Client: The target is the HicB-like antitoxin of toxin-antitoxin system domain-containing protein, possibly one domain of it. What chemical problem does its site pose for a nanobody?

Target: MSLKFTIIYHKESKWYVAFCPDLGVTSQGETLEKAQDNIKEAIELYLEDAPKEEVARFTDTPFVETIEINKV

Starting nanobody: DVQLVESGGGLVQPGGSLRLSCAYSGSLSISFIMDWYRQAPGKERELVAGITVNLRVGADSTNYADSVKGRFTISRDSAKNTVYLQMNSLKPEDTAVYYCNAGGFEGVKLYKYWGQGTQVTVSS

Consultant: The binder must cover greasy side chains while satisfying the polar groups between them. The target's strands mix W15, V17, F19 and V25 with H10, E12, T26 and Q28, and a helix adds L45 and Y46. All structures and binding effects here are computed predictions, not measurements. Numbering runs sequentially along each chain, without an antibody scheme.

Client: The first trial is S31→T + F105→L. What is the impact on binding?

Consultant: Binder S31, in CDR1, touches target V25 and hydrogen-bonds to T26 and the G24 backbone. F105, in CDR3, covers target H10, V17, F19 and T26. Predicted strength falls sharply. No reliable pose emerges, so contacts cannot show which edit is responsible.

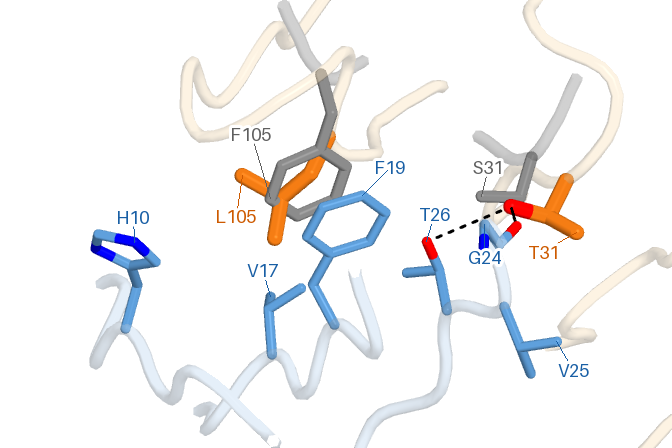
S31→T + F105→L beside target H10, V17, F19 and T26, with old side chains gray, new ones orange and target residues blue. Only one of the repeated predictions is pictured each time, with dashes for its possible hydrogen bonds; the text goes by what most predictions agree on, which may be fewer bonds.

Client: Does N54→Q + F105→Y do anything to binding?

Consultant: N54, in CDR2, touches target V25 and bonds to the T26 backbone, while binder F105 covers the patch around target F19. Yes, modelled binding weakens. Glutamine keeps the backbone bond but leaves V25, and tyrosine adds a bond to target H10. Binder I30 and S31 lose target G24, so the cost may involve a disturbed CDR1.

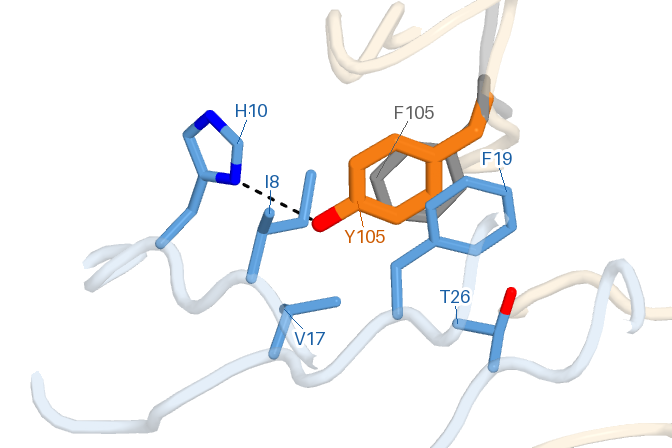
F105→Y among target I8, H10, V17, F19 and T26.

Client: Does S31→N + L110→Q sacrifice strength?

Consultant: The serine bonds to target G24 and T26, and L110, in CDR3, rests on target H10, E12 and V17. Yes, much predicted strength is sacrificed, and the pose is uncertain. Crowding at the serine's site or loss of the leucine's greasy cover could be responsible.

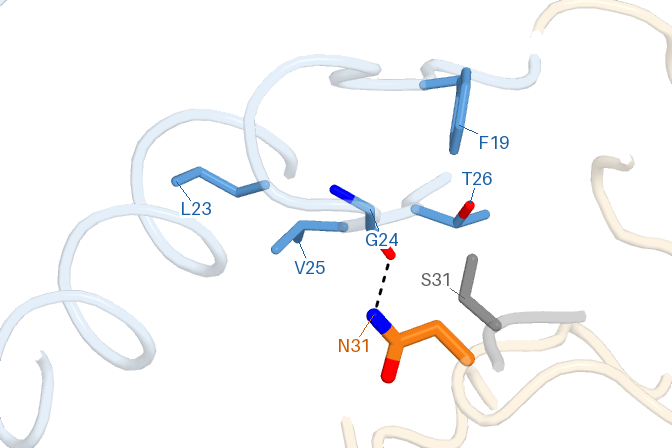
S31→N near target G24, V25 and T26.

Client: Is T52→Y + V108→I expected to keep, gain or lose binding?

Consultant: T52, in CDR2, touches target T26. V108, in CDR3, meets target I8 and P21, and its backbone bonds to H10. The variant is expected to lose heavily. It has no dependable pose, though I suspect the tyrosine ring is hard to accommodate.

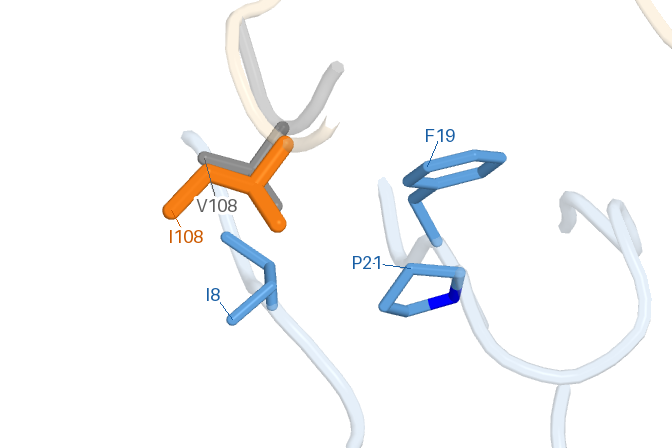
V108→I beside target I8, F19 and P21.

Client: Does T52→V + V57→I make a weaker binder?

Consultant: The threonine sits on target T26, and V57, also in CDR2, on target L45 and Y46. Not weaker; predicted stronger, in fact, and this becomes the current lead. Binder V52 spans target T26, S27 and Q28, while I57 additionally reaches target V25 and A42. A few neighboring contacts lapse, but modest hydrophobic additions seem to improve the fit across strand and helix. Neither edit can be credited alone.

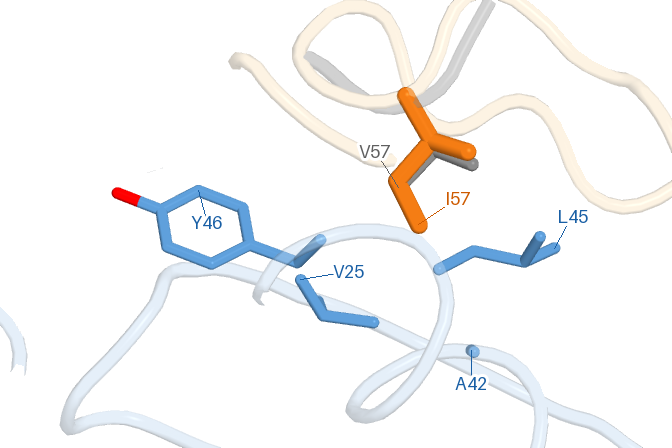
V57→I among target V25, A42, L45 and Y46.

Client: On that lead, what is the impact of N54→R + K112→E?

Consultant: The asparagine contacts target V25 and T26, and K112, in CDR3, only grazes target E12. Computed strength decreases greatly. Arginine keeps the T26 backbone bond and reaches target S27 and A42, but CDR1 loses target G24. The new glutamate lies near E12, so repulsion may compound that disruption.

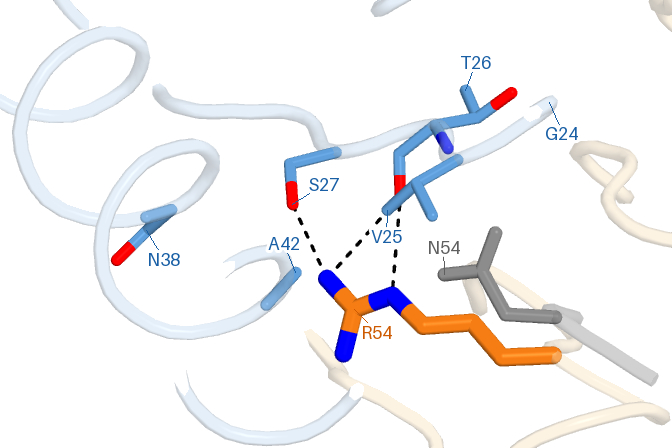
N54→R near target V25, T26, S27 and A42.

Client: Does I57→V + F105→I affect binding at all?

Consultant: Binder I57 bridges target V25 and the helix, and F105 covers target H10, V17, F19 and T26. Yes, predicted binding is far weaker, with no trustworthy pose. Undoing the isoleucine and removing a flat aromatic face could both cost packing.

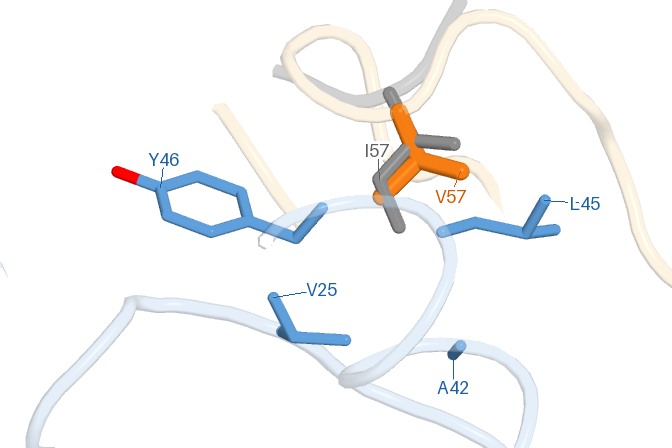
I57→V beside target V25, A42, L45 and Y46.

Client: Does F105→Y alone sacrifice strength?

Consultant: The phenylalanine occupies that same patch. No, modelled strength is roughly preserved, and the current lead stays. Tyrosine bonds to target H10 but leaves T26, and binder V108 loses its backbone bond to H10. Gains and losses plausibly cancel.

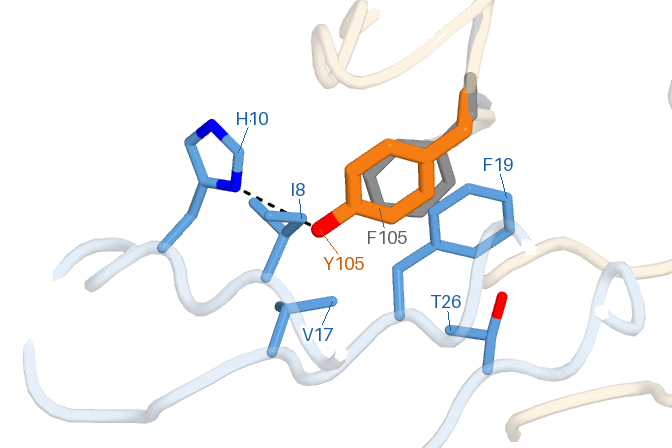
F105→Y with target H10, V17, F19 and T26.

Client: Should N54→Y keep, gain or lose binding?

Consultant: The asparagine lies against target V25 and bonds to the T26 backbone. A large loss is predicted, and the binder cannot be placed reliably. This single edit suggests that a bulky ring cannot replace a compact amide against the target's backbone.

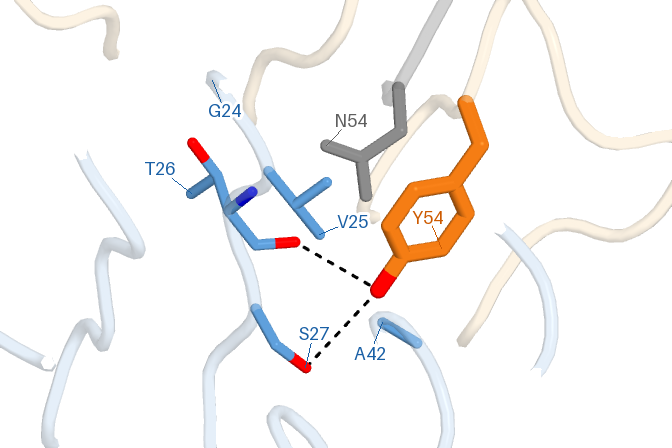
N54→Y near target V25, T26, S27 and A42.

Client: Does I30→Q make the binder weaker?

Consultant: I30, in CDR1, leans on target G24. Not weaker, just about equivalent in the prediction, so the edit is not kept. Glutamine hardly reaches G24, suggesting that this contact contributes little.

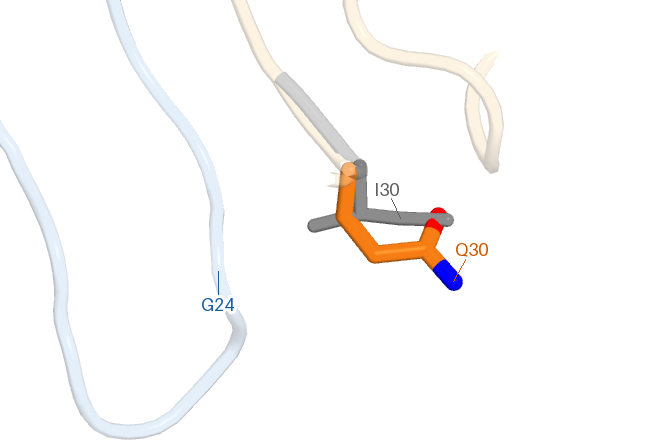
I30→Q beside target G24.

Client: What impact does G103→K have?

Consultant: G103, in CDR3, has no consistent target contact. Predicted strength increases, and the edit joins the current lead. Lysine lies against target E12, and binder K112 now forms a salt bridge with that glutamate. Positive charge there probably outweighs the loss of binder F105's contact with target T26 and binder V108's bond to target H10.

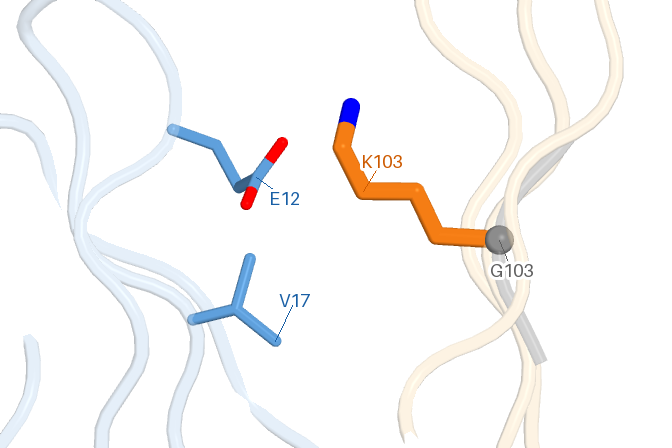
G103→K near target E12 and V17.

Client: Does I30→V + D35→V do anything?

Consultant: The isoleucine touches target G24, and D35, in CDR1, hydrogen-bonds to target Q28. Yes, computed binding weakens greatly. Binder V30 still meets G24, but V35 makes no lasting contact, and framework L47 loses target S13 and W15. Removing the aspartate's bond is the likelier cause, though it is not isolated.

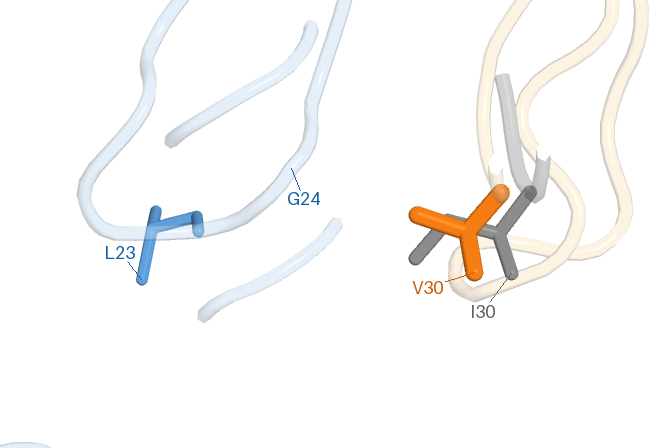
I30→V beside target L23 and G24.

Client: Does D35→K + R56→L sacrifice strength?

Consultant: The aspartate bonds to target Q28, while R56, in CDR2, lies against target Y46 and bonds to it. Yes, predicted strength drops steeply, leaving no credible pose. Either the charge reversal or the loss of arginine's polar tip could matter.

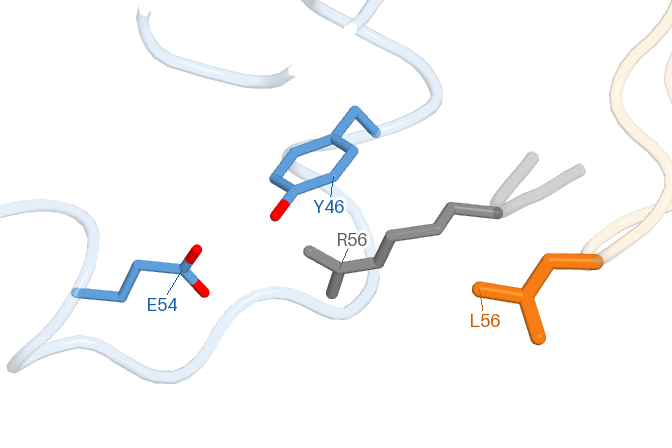
R56→L near target Y46 and E54, with the variant laid onto the earlier design's pose.

Client: Is G50→L expected to keep, gain or lose binding?

Consultant: G50, in CDR2, just brushes target W15 and Q28. It is expected to lose a great deal. Leucine contacts both, but binder D35 loses its bond to Q28, and binder L47 and V52 each shed some contact. The added bulk probably displaces more useful interactions.

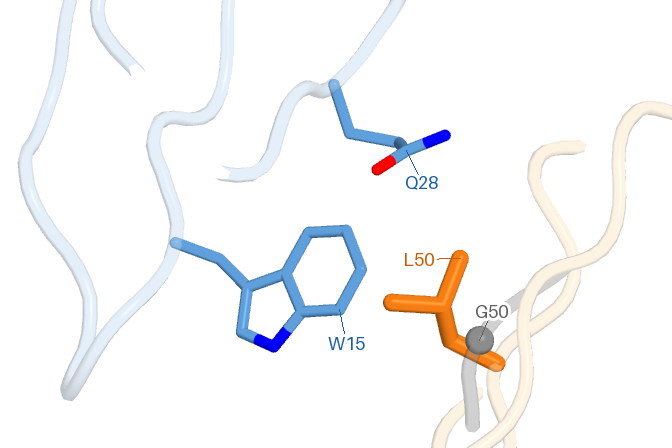
G50→L beside target W15 and Q28.

Client: Does F105→Y + Y111→E make a weaker binder?

Consultant: The phenylalanine now covers target H10, V17 and F19, whereas Y111, in CDR3, has no stable target contact. Not weaker; modelled as stronger, so both edits enter the current lead. Binder Y105 retains the packing and bonds to H10, while E111 stays unengaged. Tyrosine alone is neutral in an earlier background, so the gain may depend on binder E111 or K103. The contacts do not settle it.

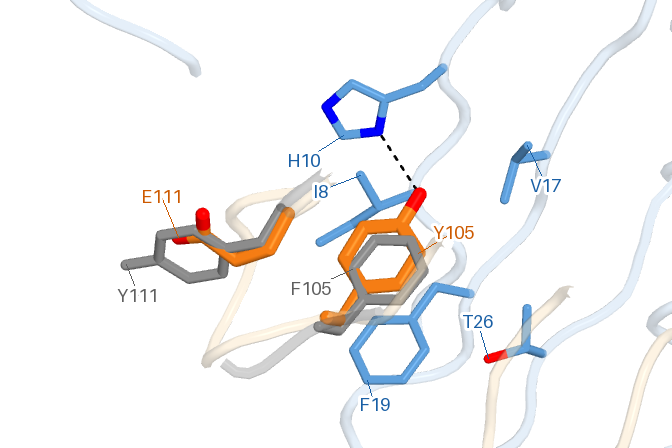
F105→Y + Y111→E with target H10, V17 and F19.

Client: What is the impact of V108→I + K112→S?

Consultant: The valine touches target I8, and the lysine pairs with target E12. Predicted strength decreases. Isoleucine adds target P21, but serine gives up the salt bridge, which probably costs more than the packing returns.

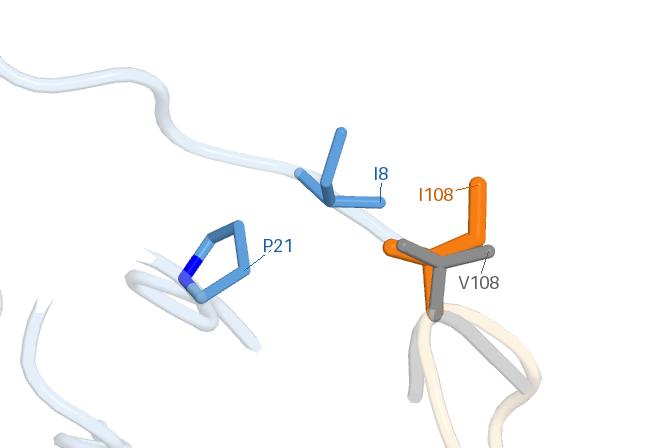
V108→I beside target I8 and P21.

Client: Which design is best overall?

Consultant: The one carrying T52→V + V57→I + G103→K + F105→Y + Y111→E. It is predicted to bind far better than the start, with a confidently modelled interface.

Final sequence: DVQLVESGGGLVQPGGSLRLSCAYSGSLSISFIMDWYRQAPGKERELVAGIVVNLRIGADSTNYADSVKGRFTISRDSAKNTVYLQMNSLKPEDTAVYYCNAKGYEGVKLEKYWGQGTQVTVSS

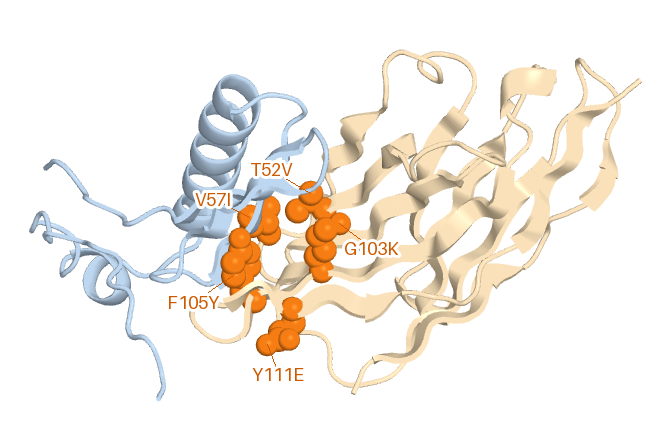
The final complex, with the target pale blue, the binder pale orange and side chains that differ from the start as orange spheres.

Client: What does this target want from a binder?

Consultant: The predictions favor modest branched hydrophobes at binder positions 52 and 57: valine over target T26 to Q28, and isoleucine between target V25 and the helix. They favor an aromatic ring at binder 105 over target H10, V17 and F19, best as tyrosine alongside binder E111, and lysines at 103 and 112 facing target E12. Binder position 30 appears tolerant.

They also favor keeping the small polar binder residues S31, D35 and N54, which bond to target G24, Q28 and T26, although the evidence for S31 and D35 comes from paired edits. They argue against bulk at binder 50 and 54 and, less certainly, against a ring at 52, an aliphatic residue at 105, or losing the positive charge at 112.